# Side-chain replacements in an antibody Fv against bacterial phosphoribosylglycinamide formyltransferase

Target sequence: MSVSEDLKILLLKEKMTITELAALAAEKSGKPYTVFGISQKLARSSMKYDELKFLAQILGYRINFEKIEE

Starting Fv: VH: QVQLQQSGPRLVRPSQTLSLTCAISGDSLSSRRIILSWIRQSPSRGLEWLGRTFLTPGWSNDYAVSVKSRITVNPDTSRNQFTLQLNSVTPEDTALYYCARRGVPTSDDDKYREYWGQGTLVTVSS VL: QSALTQPASVSGSPGQSITISCTGTSSDVGYAPSLSWYQQHPDKAPKVLLYEANKRNSGVSSRFSGSKSGNTASLTISGLQAEDQADYHCSSLASEGQRVFGGGTKLTVL

Backbone model:
Amino acid sequence: MSVSEDLKILLLKEKMTITELAALAAEKSGKPYTVFGISQKLARSSMKYDELKFLAQILGYRINFEKIEE
Amino acid sequence: QVQLQQSGPRLVRPSQTLSLTCAISGDSLSSRRIILSWIRQSPSRGLEWLGRTFLTPGWSNDYAVSVKSRITVNPDTSRNQFTLQLNSVTPEDTALYYCARRGVPTSDDDKYREYWGQGTLVTVSS
Amino acid sequence: QSALTQPASVSGSPGQSITISCTGTSSDVGYAPSLSWYQQHPDKAPKVLLYEANKRNSGVSSRFSGSKSGNTASLTISGLQAEDQADYHCSSLASEGQRVFGGGTKLTVL
């Protein structure tokens, strides 16, 4: 499952649009976020891990790594 | 129409905790697009943003660097209010304290417009 | 983080136009959607005049306008009236969620 699919699933679960995500992200960080900018990074698979971690936190999620068992 | 009503003590002794409450009427605290903030004003420092809280689960609050070690802001959605706690106060914390509520993004829509409380003058002295 | 710089005072006569500046670094002023202007009359809480640098709240007279050029935002009051005598503050969202205010400007209407 891609970063794009993961983030879109979270947006659906939280009933949040990319527009609302961008506004909240800009507010929390003090950096510009736009619908276009987020959408392009998702389409190009160019979103950095730290940005995905931050956007997930905006949505109310924490990213965890699970060790693969034997 | 949204209104913010402040309450709390007006005199606090040095080293004690300053606690203020801001009650909101005219709308409920239910939208994650709402930001709740505390700001203070003094002649020497003018308007000084202290911190803010959000209604999104798991979000950390943001606090001004100058008070970060001493401040806590908490929403109480069941009572439609939020609080400020500032620990270990000194006379330099004497100021007029305001609460504020606004939307993300801010707009002229009544639901997302920025509203301020009436202000509470808090004196920190022996 | 850097402070937003405003003139300490400005004055004007009724009917004139005046401009209040708000200058900071590009991180403090460059993001227009976070820039707001407030009017504060004596013994009252600040009231939002403009948000997003140049958008007026409902009920704010069109005599109030805002602009931004480089690291400087400006509030312009045209057709100055006695009730415009107040303190004016700018505010912006800086990095890491740090909100900053300018030092405030006292407007005297002569």

The site on this phosphoribosylglycinamide formyltransferase is largely helical. Target E27 forms salt bridges with VH R52 and R102, while target E14 and E20 pair with VH R32 and R33. VH V104 rests against target A23 and L24, and VL reaches the helix end and loop from target A26 to P32. Numbering is sequential along each chain. All structures and binding effects described here are computed predictions, not measurements.

## VL S34->T

VL S34, in CDR-L1, has no stable contact with the target. With threonine here, affinity will probably stay put, and the starting Fv remains the running best. VH F54 gains contact with target E27, but the threonine itself finds no partner.

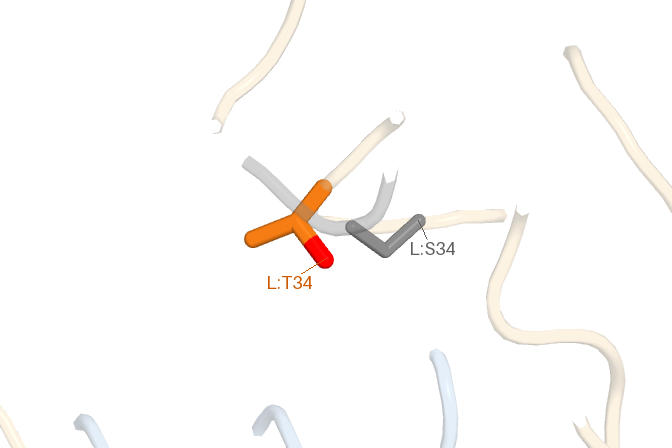
VL S34->T, with the old side chain gray and the new one orange; target residues, blue in other close-ups, are too distant to appear. Only one of the repeated predictions is pictured each time, with dashes for its possible hydrogen bonds; the description keeps to bonds found in a majority of the models.

## VH N61->M/R102->G/P105->D

VH N61 in CDR-H2 grazes target K28; in CDR-H3, R102 pairs with target E27 and P105 brushes target A23. Relative to the running best, the predictions suggest that this candidate strongly disfavors complex formation. It cannot be placed reliably on the target. Losing the salt bridge is a plausible cause, although the replacements are not tested separately.

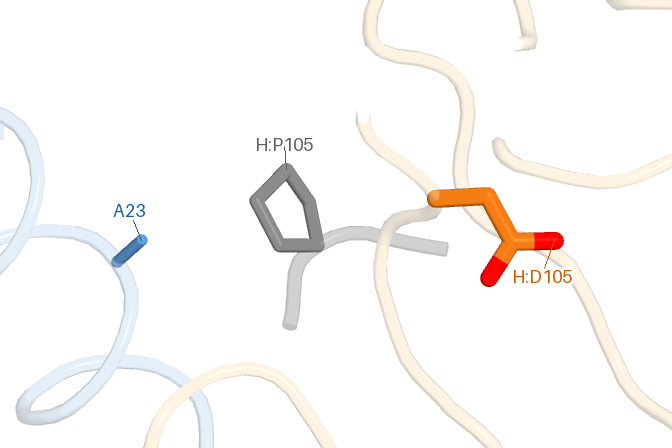
VH P105->D beside target A23, with the candidate superimposed on the earlier pose.

## VL Y31->V

VL Y31, in CDR-L1, lies against target A26 and P32. Once valine is in place, the Fv is predicted to bind more tightly, and this candidate becomes the running best. Valine makes no lasting contact, and VH R33 loses its packing against target E20, so the contacts do not explain the gain.

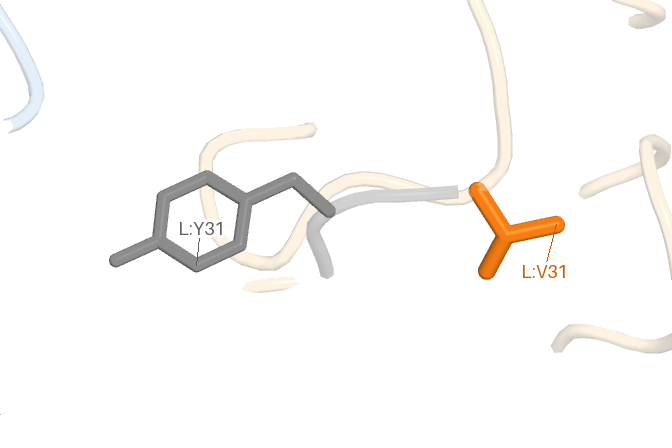
VL Y31->V, with the old binder superimposed on the new pose and no target residue in range.

## VH D108->Q

VH D108, in CDR-H3, only skims target T19 and V35. The computed result is essentially unaltered binding, and the replacement is not kept. Glutamine has no stable partner. VH R32 gains bonds to target E14, I58 and L59, perhaps offsetting contacts lost by VH R33 and T106.

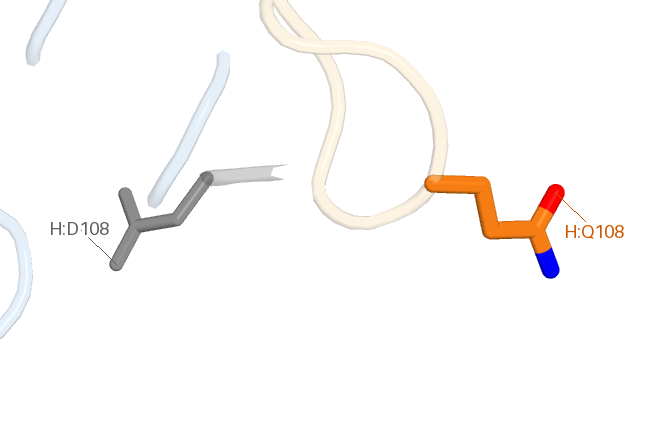
VH D108->Q, with the old binder superimposed on the new pose and no target residue in range.

## VH G58->S

VH G58, in CDR-H2, makes no persistent contact in the running best. Applied to this binder, serine is predicted to be neutral, so glycine stays. The serine just reaches target Q57 and G60, apparently too lightly to matter.

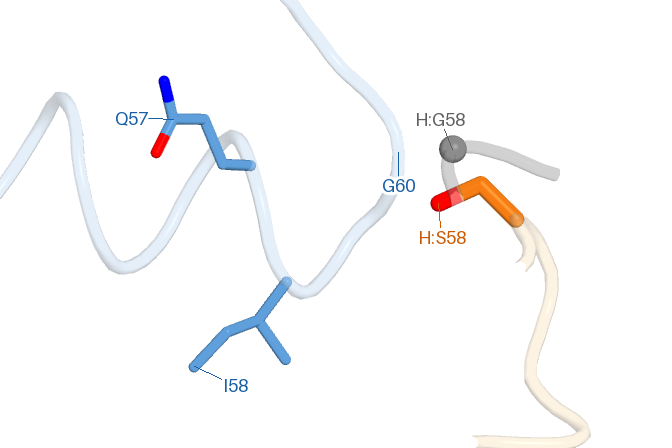
VH G58->S near target Q57, I58 and G60.

## VH R102->E/T106->E/S107->D

In CDR-H3, VH R102 pairs with target E27, T106 meets target E20 and bonds through its backbone to target T17, and S107 grazes target T19. For this candidate, the modelled interface binds far worse. No reliable pose emerges. Three new carboxylates probably suffer repulsion from target E20 and E27, and a salt bridge is removed as well.

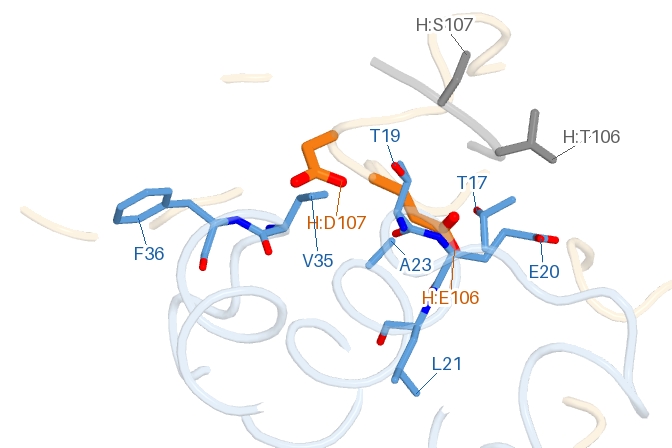
VH T106->E/S107->D superimposed on the earlier pose, near target T17, T19, E20 and A23.

## VH V104->H

VH V104, in CDR-H3, nestles against target E20 and L24 in the running best. With histidine here, predicted affinity decreases sharply. The Fv has no dependable placement, suggesting that a larger, polar ring fits poorly where valine sits against the helix.

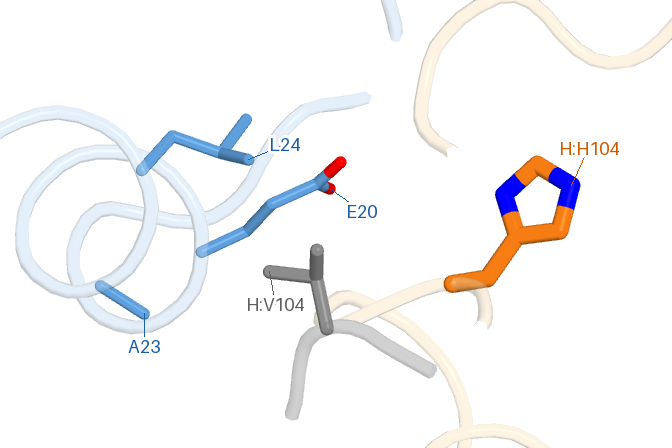
VH V104->H beside target E20, A23 and L24.

## VH W59->G / VL V31->Y/S34->T

VH W59 in CDR-H2 and VL V31 and S34 in CDR-L1 all lack stable target contacts. Relative to the running best, the combination is predicted to favor complex formation, and all three replacements are carried forward.

The restored VL Y31 lies against target K31 and P32, while VH G59 and VL T34 remain unengaged. VH P57 now meets target M16, and VH G58 forms a backbone hydrogen bond with target I58. A flexible glycine may let CDR-H2 settle closer, but no single replacement can be credited.

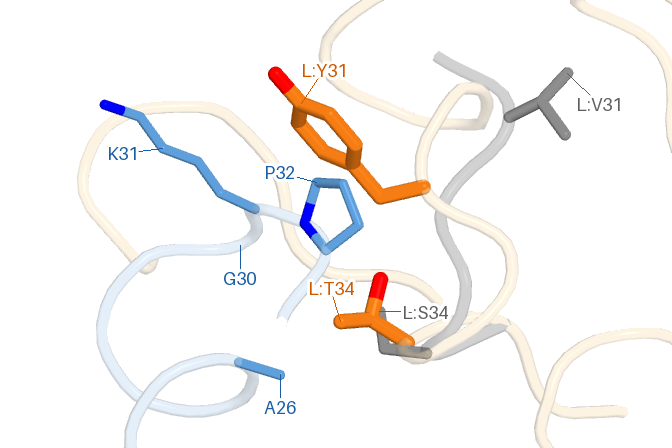
VL V31->Y/S34->T near target A26, G30, K31 and P32, with the old binder superimposed on the new pose.

## VH R32->E/P105->H / VL L93->V

VH R32 in CDR-H1 now has no regular partner, VH P105 contacts target A23, and VL L93 in CDR-L3 covers target E27 and G30. With these replacements, the Fv is expected to bind as before, and none is kept. Valine preserves the leucine's contacts, and histidine meets target E20. VL T34 gains target A26 while VH T106 loses target T17 and E20, so gains and losses may cancel.

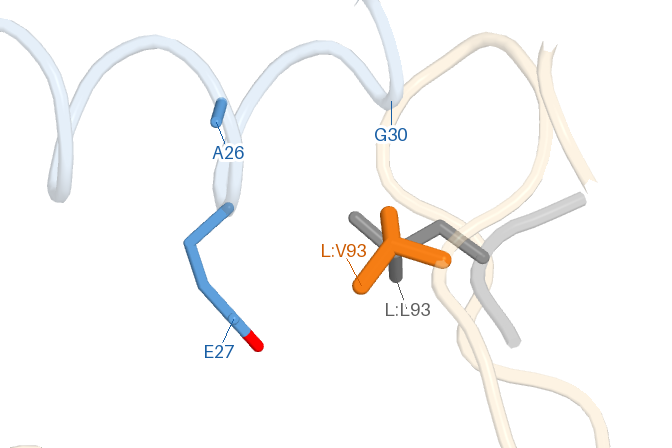
VL L93->V beside target A26, E27 and G30.

## VL Y31->R

VL Y31 rests against target K31 and P32. Computed binding with arginine is about unaltered, and tyrosine stays. Arginine only brushes target P32, but VL P33 reaches target K31, and VH R32 and R33 gain contacts with target E14 and E20. As with valine earlier, the aromatic ring appears dispensable.

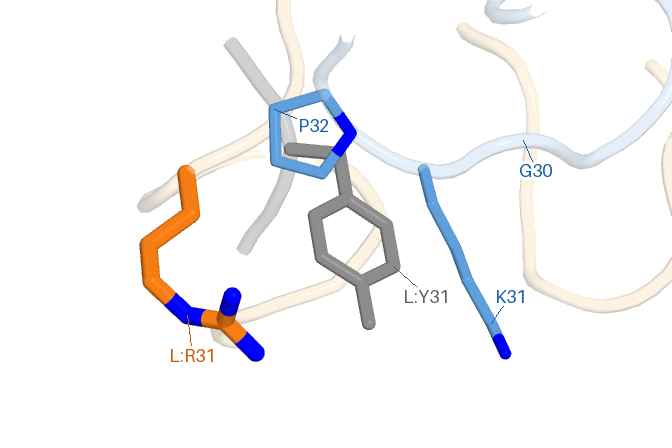
VL Y31->R near target G30, K31 and P32.

## VH V104->R

VH V104 still sits against target E20 and L24. Arginine is predicted to be severely detrimental to binding. No credible pose results, despite the possible attraction to target E20. Together with the histidine result, this suggests a space suited to a compact, nonpolar side chain.

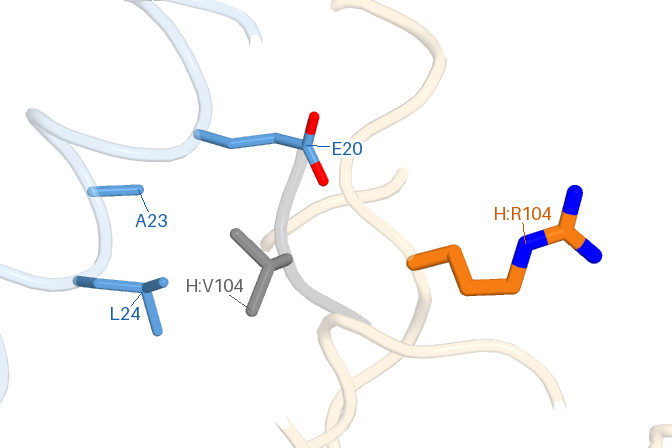
VH V104->R superimposed on the earlier pose, beside target E20, A23 and L24.

## VH R33->Y

VH R33, in CDR-H1, hydrogen-bonds to the backbone of target E14 and K15, contacts target M16 and forms a salt bridge with target E20. With tyrosine, the modelled interface binds better, making this the running best. Tyrosine keeps the bond to target E14 and lies against M16 and E20, while VH P105 gains target T19. Packing by the ring may more than repay the lost charge pair.

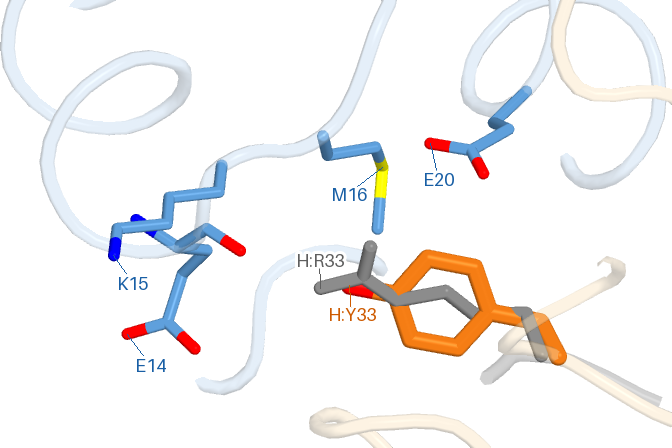
VH R33->Y among target E14, K15, M16 and E20.

## VH S107->D

VH S107 makes only glancing contact with target T19. With aspartate here, affinity is expected to decrease. The aspartate hydrogen-bonds to target T19, but VH P105 loses that residue and VH T106 loses its backbone bond to target T17. The new bond seemingly comes at the expense of the loop's fit.

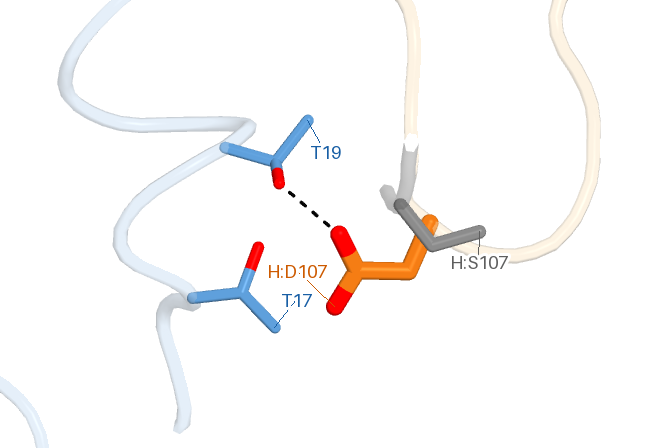
VH S107->D beside target T17 and T19.

## VH G58->Y

VH G58 now shares a backbone hydrogen bond with target I58. Relative to the running best, tyrosine is predicted to strongly disfavor complex formation. The ring meets target L59 and G60, but VH T56 and P57 lose target L24 and M16, and VH Y33 trades its bond to target E14 for one to E20. Since serine is tolerated in an earlier background, the likely problem is bulk displacing the loop.

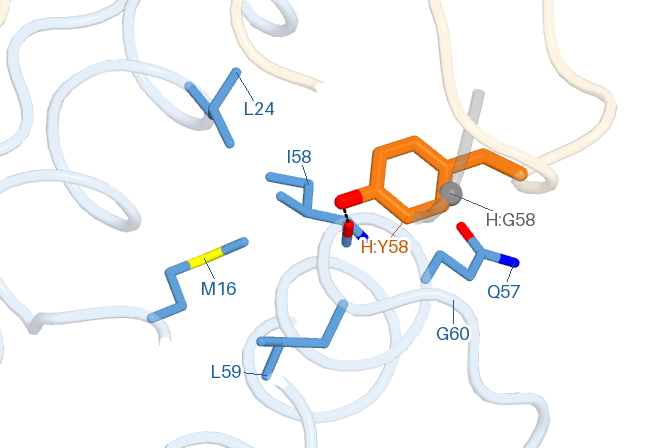
VH G58->Y near target M16, L24 and Q57 to G60.

## VH Y33->R/P57->D/S60->T

VH Y33 engages target E14, M16 and E20; in CDR-H2, P57 contacts target M16 and L59, and S60 hydrogen-bonds to target K28. Once all three are replaced, the Fv is predicted to bind much more loosely. Its position is uncertain. The reversion undoes an earlier gain, and aspartate probably suits the proline's hydrophobic neighbors poorly, but the individual contributions are unresolved.

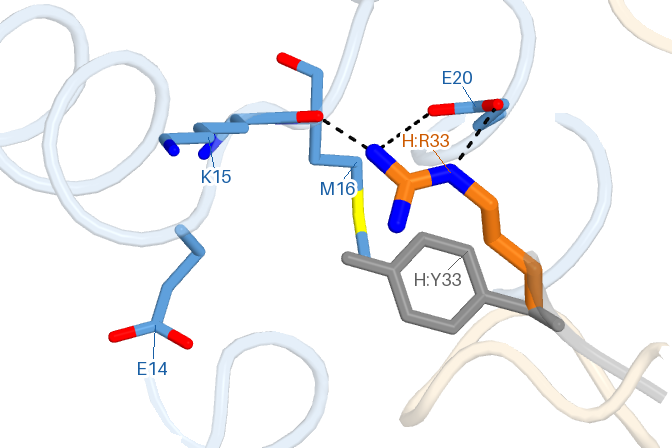
VH Y33->R with target E14, K15, M16 and E20.

## VH D108->T

In the running best, VH D108 hydrogen-bonds to target T19. Computed binding with threonine is far weaker. Threonine makes no lasting contact, VH Y33 shifts from target E14 and M16 toward L24, and VH R52 loses packing against target E27. Glutamine is neutral in an earlier background lacking the T19 bond, so aspartate may matter only once that bond forms.

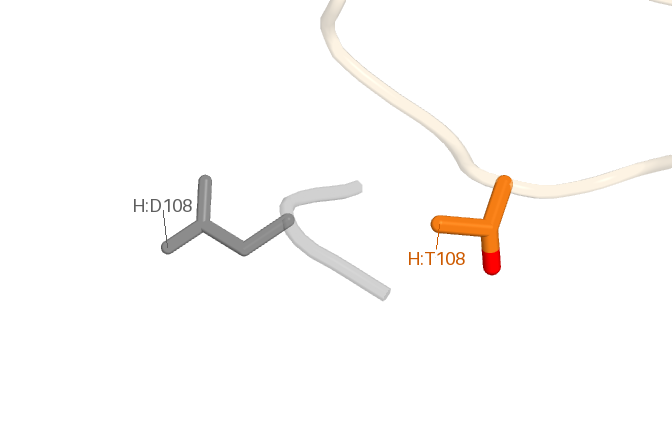
VH D108->T, with the old binder superimposed on the new pose and no target residue in range.

## VH R52->A/S107->Y / VL Y31->I

VH R52, in CDR-H2, holds target E27 by a salt bridge, packing and a hydrogen bond to its backbone. VH S107 skims target T19, and VL Y31 contacts target K31 and P32. The combination is predicted to be highly detrimental. VH Y107 leans on target T19, but neither alanine nor isoleucine finds a partner. Losing the arginine is the likeliest cause, though it is not isolated.

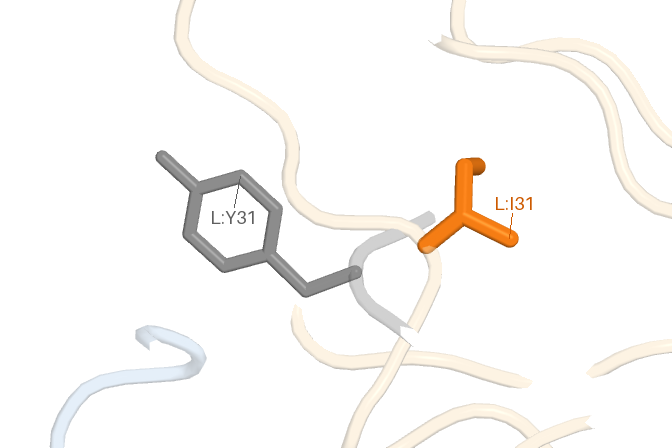
VL Y31->I, with the old binder superimposed on the new pose and no target residue in range.

## The overall best: VH R33->Y/W59->G / VL S34->T

Final Fv: VH: QVQLQQSGPRLVRPSQTLSLTCAISGDSLSSRYIILSWIRQSPSRGLEWLGRTFLTPGGSNDYAVSVKSRITVNPDTSRNQFTLQLNSVTPEDTALYYCARRGVPTSDDDKYREYWGQGTLVTVSS VL: QSALTQPASVSGSPGQSITISCTGTSSDVGYAPTLSWYQQHPDKAPKVLLYEANKRNSGVSSRFSGSKSGNTASLTISGLQAEDQADYHCSSLASEGQRVFGGGTKLTVL

This design is predicted to bind far better than the starting Fv, with moderate confidence in its modelled interface.

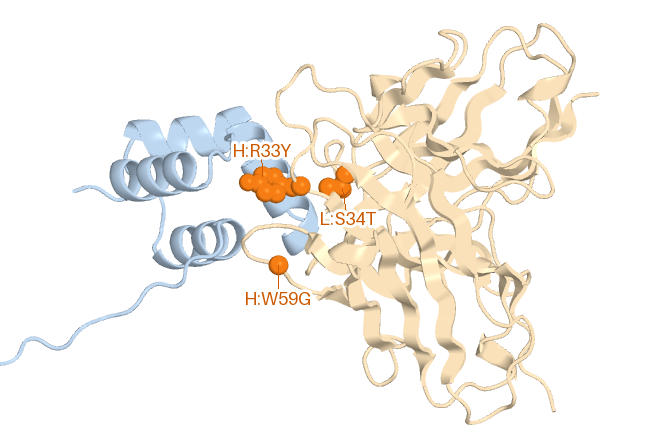
The final complex, with the target pale blue, the Fv pale orange and side chains that differ from the start as orange spheres.

## What the predictions favor

The modelled interface centers on target E27, surrounded by VH R52, VH R102 and VL R99. The predictions favor keeping these positive charges, although the VH arginines are replaced only in combinations and VL R99 is untested. Along the same helix, they favor a compact hydrophobe at VH 104 and, at VH 33, a tyrosine that spans target M16 and E20 while bonding to the backbone of E14.

In CDR-H2, the preferred arrangement has VH P57 against target M16 and L59, a small residue at VH 58 and possibly glycine at VH 59. In CDR-H3, it retains the bonds from VH T106 and D108 to target T17 and T19. VL 31 and 34 appear more permissive.

The predictions argue against large polar residues at VH 104, bulk at VH 58, threonine at VH 108 and added acidic residues in CDR-H3, which faces a helix already carrying target E20 and E27.